# Mutating a nanobody against a bacterial DUF1330 domain-containing protein

Target sequence: MKQRYIDVTQEQGKAFFTSGVEGPITMLNLLKFREEADYTAHPALAPEATISGQQAYKKYMKHTTPYLQESGGEVLFSGAAHGYLIGPTEKEWDMVLLVRYPSPQVFLSFASNKGYLEGIGHRTAALEDSRLLPLSTFEQT

Starting nanobody, numbered sequentially along its chain: DVQLQASGGGSVQAGGSLRLSCVASQNIDDIALMGWYRQVPGSQRERVALIAPFFIYYAGSVEGRFTISRDNAKNSIYLQMNNLKPEDSAVYYCRAFKGKDYWGQGTQVTVSS

The predicted pose of the binder on its target:
């Protein structure tokens, strides 16, 4: 039975946001789309015709972009994921995003914005599985 | 700018209770991170409790005795402090993060044995 990871948990949220990490962070998003989007939990957002998980995620990103920009967040990279060159043989992910925020607190403000949250149902409908991994940049010489 | 007004401090005997309030100068619906800190003279300010959309944090020394809560309609957060100990004596400051940190002026809590 495969466990799905969609939302931040209380334990992991507490751990990261009280860890003392400061300054800019980059959020690595690993995304696995449902074949068909599932709006059962958010029927008011459901389109008239059935759409794919990837199409639902595009709706989520379109909704999200103005709030991300307003917060000071920035998409550094977005791309289709291929199978691992080193790793398990099964293709796990469909898409990768790297999103930079000026600070962990800015991410928290973005993620709790009421306007942003009105469209989060598209993300829930789109995803079979996901990972969100906070990163700090090493200084380059 | 967000202005924060903390109140509800006072003197109480050990085992007693106090309820701190922090009222913001503006609507707090869009303020994700708020909390309470405390400071004893000569020491650094200590994180006591945080309230955020994904989590609530309590310092280990107060967990089970203190409860943070939020009432957006009153633009306020609260700290219910039960079973108070002399070690809880400090100036308590409320915090809000909106683009940057904002701090209240603090309210004194004194717990006598």
């Amino acid at each position: 039975m495969k466990q799905r990871y969609i939302d931040v948990t209380q334990e992991q949220g507490k751990a990261f946001f009280t860890s003392g990490v400061e300054g800019p962070i980059t959020m690595l998003n690993l995304l696995k789309f449902r074949e068909e989007a599932d709006y059962t939990a958010h029927p008011a957002l459901a389109p008239e015709a059935t759409i794919s998980g990837q199409q639902a995620y595009k709706k989520y990103m379109k909704h999200t972009t103005p709030y991300l920009q307003e917060s000071g967040g920035e998409v550094l990279f977005s791309g289709a994921a291929h199978g691992y060159l080193i790793g398990p043989t099964e293709k796990e992910w469909d898409m990768v995003l790297l999103v930079r925020y000026p600070s962990p607190q800015v991410f928290l403000s973005f993620a709790s914005n009421k306007g942003y949250l009105e469209g989060i149902g598209h993300r829930t409908a789109a995803l079979e599985d996901s990972r969100l991994l906070p990163l700090s940049t090493f200084e380059q010489t | 700018d967000v202005q924060l007004q903390a109140s509800g401090g006072g003197s109480v005997q050990a085992g007693g209770s106090l309820r701190l309030s922090c009222v913001a100068s503006q609507n707090i619906d869009d303020i994700a991170l708020m909390g309470w800190y405390r400071q004893v003279p000569g020491s650094q300010r200590e994180r006591v409790a945080l309230i955020a959309p994904f989590f609530i944090y309590y310092a280990g020394s107060v967990e089970g005795r203190f409860t943070i809560s939020r009432d957006n309609a009153k633009n306020s957060i609260y700290l219910q402090m039960n079973n108070l100990k002399p070690e809880d004596s400090a100036v308590y400051y409320c915090r809000a993060f909106k683009g940057k940190d904002y701090w209240g002026q603090g309210t004194q809590v004194t717990v006598s044995s």

All structures and binding effects described here are computed, not measured.

## 1. Positions 50, 56 and 97

Problem: The template, meaning the best design so far, is initially the starting nanobody. What follows from L50->V and I56->Q in CDR2, plus F97->L in CDR3?

Solution: Binding is predicted to weaken sharply. In the template, L50 grazes target T18, the I56 backbone hydrogen-bonds to target Q10, and F97 rests against target Q105 and V106. The mutant cannot be placed reliably, so no single mutation can be blamed.

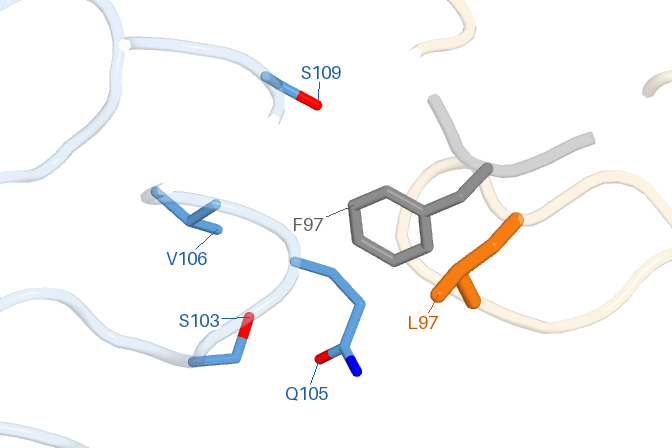
F97->L near target Q105 and V106, with the old side chain gray, the new one orange and target residues blue. In every panel, a dashed line is a polar contact in that particular model; only those that persist from model to model count as bonds in the text.

## 2. Position 55

Problem: How does F55->T in CDR2 fare alone?

Solution: The calculation strongly disfavors it. F55 lies across target G13, K14 and F17, on a helix where glycine leaves room for a flat ring. Small, polar threonine probably cannot cover that surface, and its binding mode is uncertain.

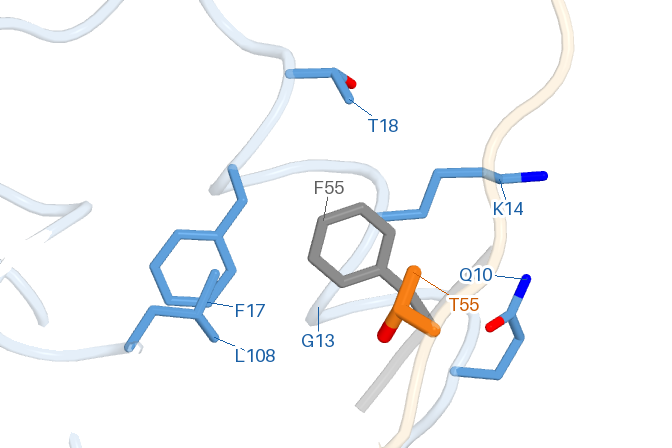
F55->T beside target G13, K14 and F17, overlaid on the template's pose.

## 3. Position 57

Problem: What does Y57->H do in CDR2?

Solution: The modelled interaction gets much weaker. Y57 leans on target K14 and T18. Histidine's smaller, more polar ring may replace that contact poorly, but no dependable model of the complex emerges to show this.

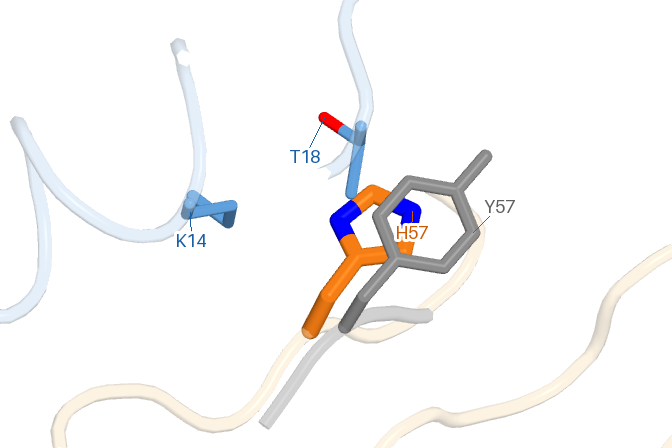
Y57->H beside target K14 and T18.

## 4. Positions 50, 55 and 57

Problem: What happens when L50->M and F55->Y accompany Y57->H?

Solution: A large loss of binding is predicted. All three original residues touch the target helix running from G13 to T18, and the mutant has no clear placement. Since Y57->H is damaging alone, this says little about methionine or the added hydroxyl at 55.

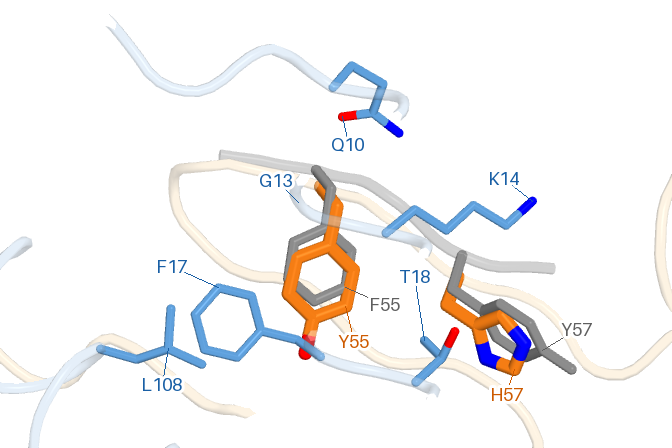
F55->Y and Y57->H near target G13, K14, F17 and T18.

## 5. Positions 32, 54 and 55

Problem: How does A32->P in CDR1 fare with F54->L and F55->R?

Solution: This design is heavily disfavored by the calculation. Template A32 meets target L108, while F54 nestles among target V8, L108 and A111. Removing both phenylalanine rings and introducing a charge plausibly disrupts the nonpolar contact, although the new geometry is unresolved.

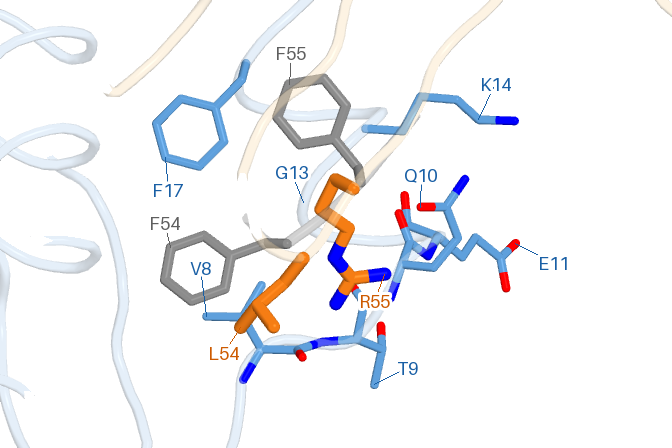
F54->L and F55->R near target V8, G13, K14 and F17, overlaid on the template's pose.

## 6. Positions 32, 54 and 55

Problem: What about A32->L, F54->L and F55->I at the same positions?

Solution: Predicted binding falls steeply. Every replacement is hydrophobic, yet none of the old contacts can be confirmed in the uncertain model. Ring shape may matter beyond greasiness, or the larger residue 32 may crowd target L108.

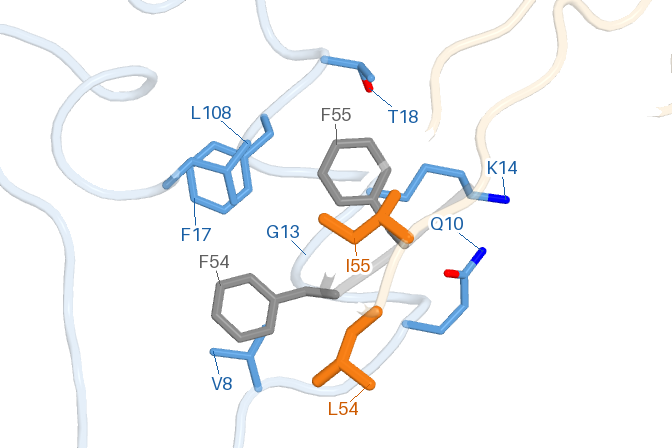
F54->L and F55->I near target V8, F17 and L108, overlaid on the template's pose.

## 7. Positions 33, 57 and 97

Problem: What results from L33->I in CDR1 together with Y57->W and F97->L?

Solution: The modelled interaction becomes far weaker. L33 only brushes target Q105 and L108, so the firmer contacts at stake belong to Y57 and F97. Added bulk at 57 or the lost ring at 97 could be responsible; the mutant's position is too uncertain to tell.

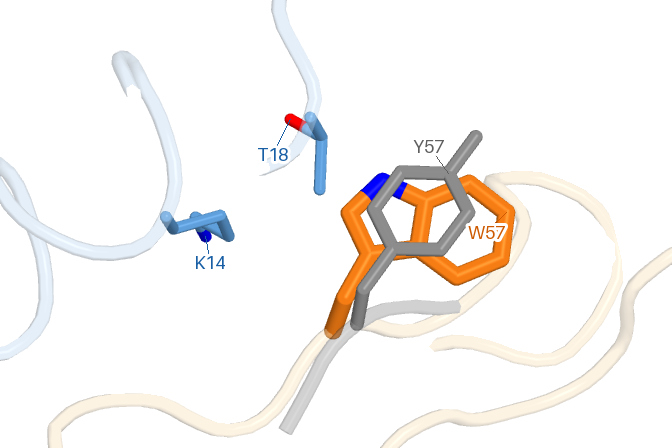
Y57->W beside target K14 and T18.

## 8. Positions 29, 54 and 56

Problem: How does D29->E in CDR1 combine with F54->R and I56->Q?

Solution: The calculation comes down strongly against it. Template D29 forms a salt bridge with target K114, which glutamate could in principle retain. Arginine, however, brings charge to the nonpolar site of F54. That is a plausible cause, unconfirmed without a trustworthy structure.

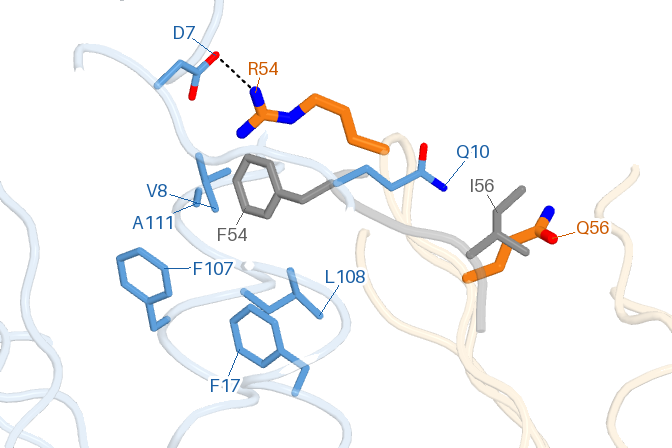
F54->R and I56->Q near target V8, Q10, L108 and A111.

## 9. Positions 53, 56 and 57

Problem: What is the effect of P53->I, I56->T and Y57->D, all in CDR2?

Solution: They are predicted to strengthen binding, and this design becomes the template. Where P53 touched target S112, I53 reaches hydrophobic target L117. T56 preserves the backbone hydrogen bond to target Q10, and D57 stays against target K14 and T18, adding a salt bridge to K14.

Nearby, F54 gains target F17 and F55 gains target T18, while framework R47 loses its hydrogen bond to that threonine's backbone. This design alone cannot apportion the credit.

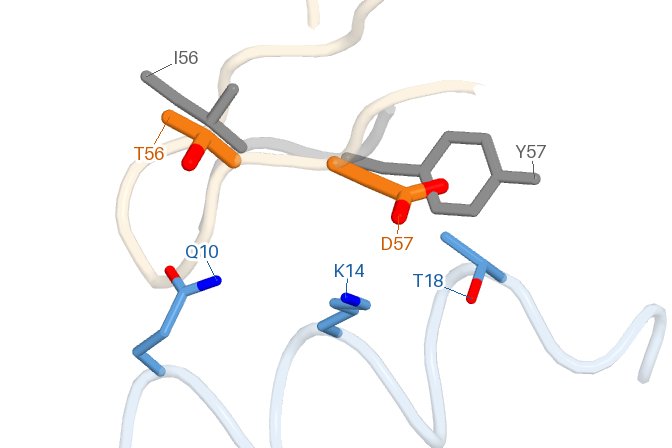
I56->T and Y57->D beside target Q10, K14 and T18.

## 10. Positions 33, 53 and 57

Problem: How does the new template respond to L33->T, I53->R and D57->E?

Solution: The modelled interaction gets weaker. R53 retains target L117, touches S112 and hydrogen-bonds to the A111 backbone, while T33 picks up faint contact with target Q105 and L108. However, E57 loses target T18 and the K14 salt bridge, and the binder's D29 loses its bridge too. The gains apparently fail to compensate.

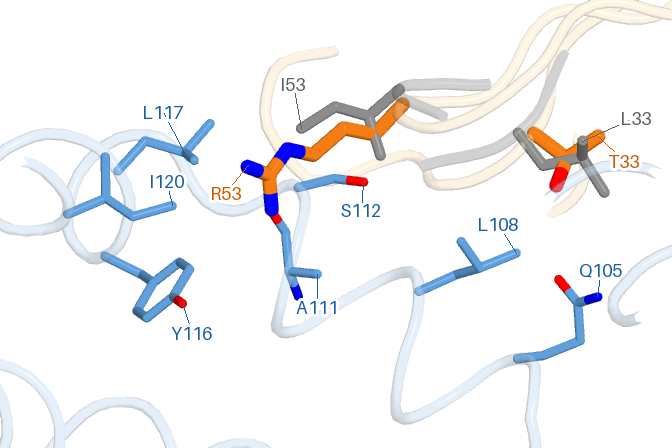
I53->R and L33->T near target Q105, L108, A111, S112 and L117.

## 11. Positions 53, 54 and 56

Problem: What do I53->G, F54->R and T56->I do together?

Solution: They are predicted to weaken binding greatly. G53 gives up target L117, and I56 loses the hydrogen bond to target Q10. R54 trades the hydrophobic cluster of target V8, F17, F107, L108 and A111 for a salt bridge to target D7 and hydrogen bonds to V8 and Q10. F55 also shifts off target K14 and T18. Polar bonds seem a poor substitute for nonpolar burial here.

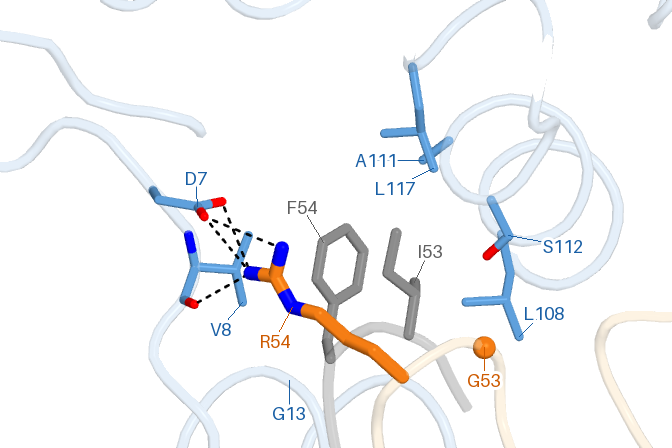
F54->R and I53->G near target D7, V8, L108 and L117.

## 12. Positions 53, 56 and 97

Problem: Where do I53->M, T56->A and F97->W lead?

Solution: Computed binding is much weaker. M53 keeps target L117 and adds A111, A56 retains the backbone bond to target Q10, and W97 still meets target Q105. These largely unchanged contacts do not explain the drop.

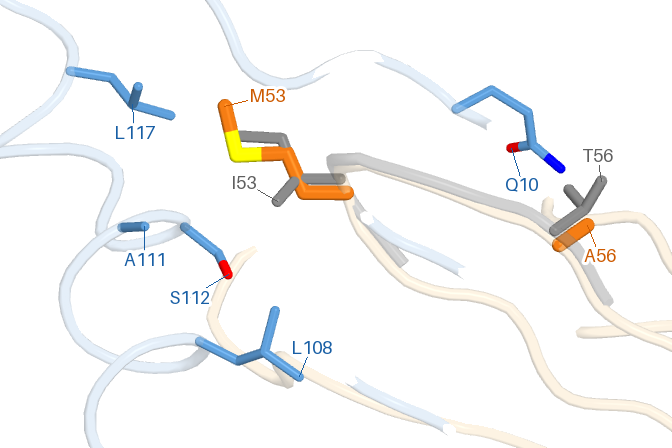
I53->M and T56->A near target Q10, A111 and L117.

## 13. Position 57

Problem: What happens when D57->Y restores the original residue?

Solution: The calculation favors it, making this the template. Tyrosine keeps contact with target K14 and T18 without aspartate's salt bridge; elsewhere, D29 loses its bridge and F55 leaves target T18. A broad ring against lysine's hydrocarbon stem may be worth more than an exposed charge pair. The gain in design 9 therefore probably comes from I53, T56 or both, which remain in place.

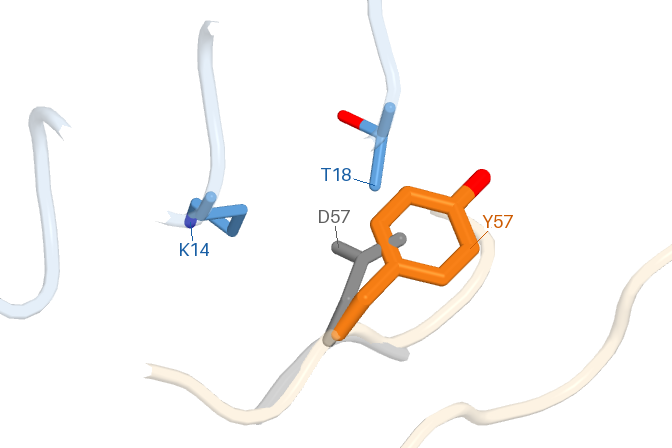
D57->Y beside target K14 and T18.

## 14. Positions 33, 50 and 55

Problem: How do L33->F, L50->I and F55->N fare?

Solution: The predicted interaction weakens drastically. L33 and L50 merely skim target L108 and T18, respectively, whereas F55 covers target G13, K14 and F17. Polar asparagine is the likeliest cause, echoing design 2, but it is not tested alone and the mutant cannot be positioned with confidence.

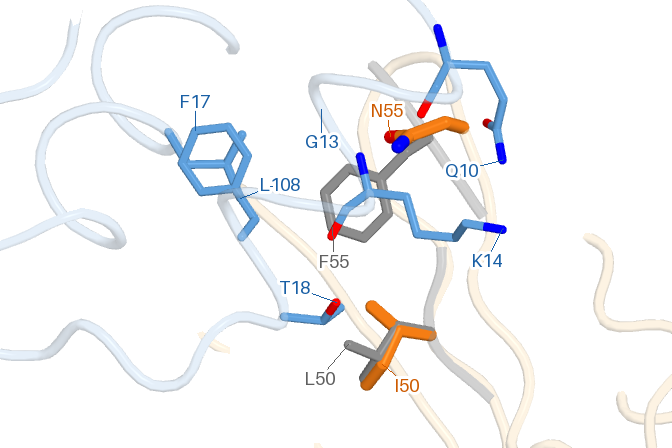
F55->N and L50->I near target G13, K14, F17 and T18, overlaid on the template's pose.

## 15. Positions 54, 97 and 99

Problem: What comes of F54->W with the CDR3 mutations F97->Y and G99->T?

Solution: The modelled interaction gets stronger, and all three carry into the template. W54 occupies the same target cluster as F54: V8, F17, F107, L108 and A111. Y97 keeps target Q105, residue 99 has no persistent contact before or after, and D29 regains its salt bridge to target K114. Tryptophan may fill the cluster more completely, though its contribution is not isolated.

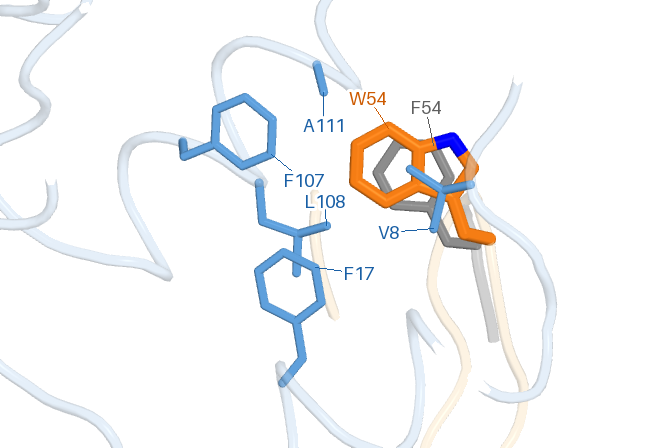
F54->W among target V8, F17, F107, L108 and A111.

## 16. Positions 29, 54 and 56

Problem: What changes with D29->S, W54->L and T56->K?

Solution: Binding is expected to weaken considerably. S29 forfeits the bridge to target K114, and L54 no longer reaches target F107 or A111. K56 keeps the backbone bond to target Q10, but F55 loses touch with that residue, while I53 gains target S112. An underfilled cluster and the missing charge pair may both contribute.

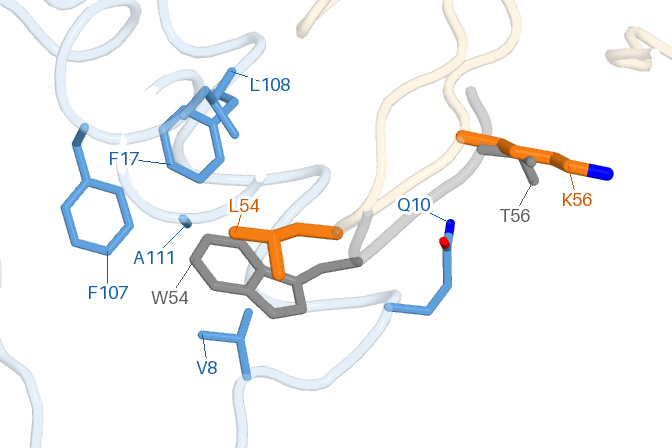
W54->L and T56->K near target V8, Q10, F107 and A111.

## 17. Position 55

Problem: What does F55->L do by itself?

Solution: It is strongly disfavored by the calculation. F55 spans target Q10, G13, K14 and F17, whereas the leucine mutant settles into no reliable arrangement. Since leucine is also hydrophobic, the size and flatness of the ring probably matter.

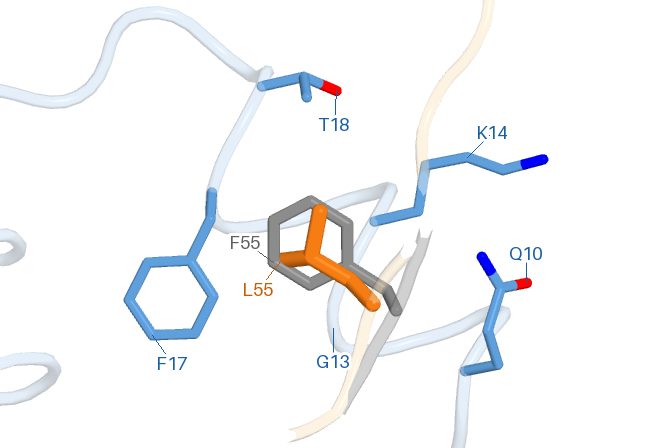
F55->L beside target Q10, G13, K14 and F17.

## What the predictions favor

Design 15 is the best overall, with a confidently modelled interface and far stronger predicted binding than the start. It carries P53->I, F54->W, I56->T, F97->Y and G99->T.

Final sequence: DVQLQASGGGSVQAGGSLRLSCVASQNIDDIALMGWYRQVPGSQRERVALIAIWFTYYAGSVEGRFTISRDNAKNSIYLQMNNLKPEDSAVYYCRAYKTKDYWGQGTQVTVSS

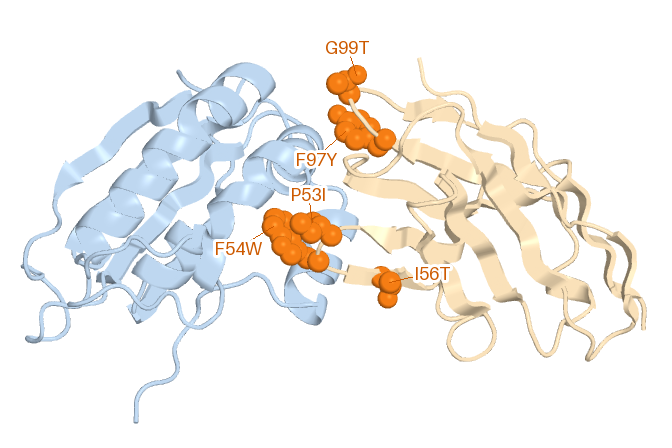
The final complex, with the target pale blue, the binder pale orange and side chains that differ from the start as orange spheres.

The predictions favor an interface carried by aromatic residues in CDR2. Binder position 54 suits a large ring, tryptophan in the best design, against target V8, F17, F107, L108 and A111. Position 55 prefers phenylalanine over target G13 and its neighbors; every design replacing it fares much worse. At 57, tyrosine against target K14 and T18 outperforms histidine and aspartate.

Around this core, the favored combination has I53 against target L117, T56 bonding through its backbone to target Q10, D29 paired with target K114, and Y97 beside target Q105. These side chains are changed only in groups, so their individual value is less certain.

The calculations argue against smaller or charged replacements at 54 and 55, and against trading broad ring contacts for a salt bridge.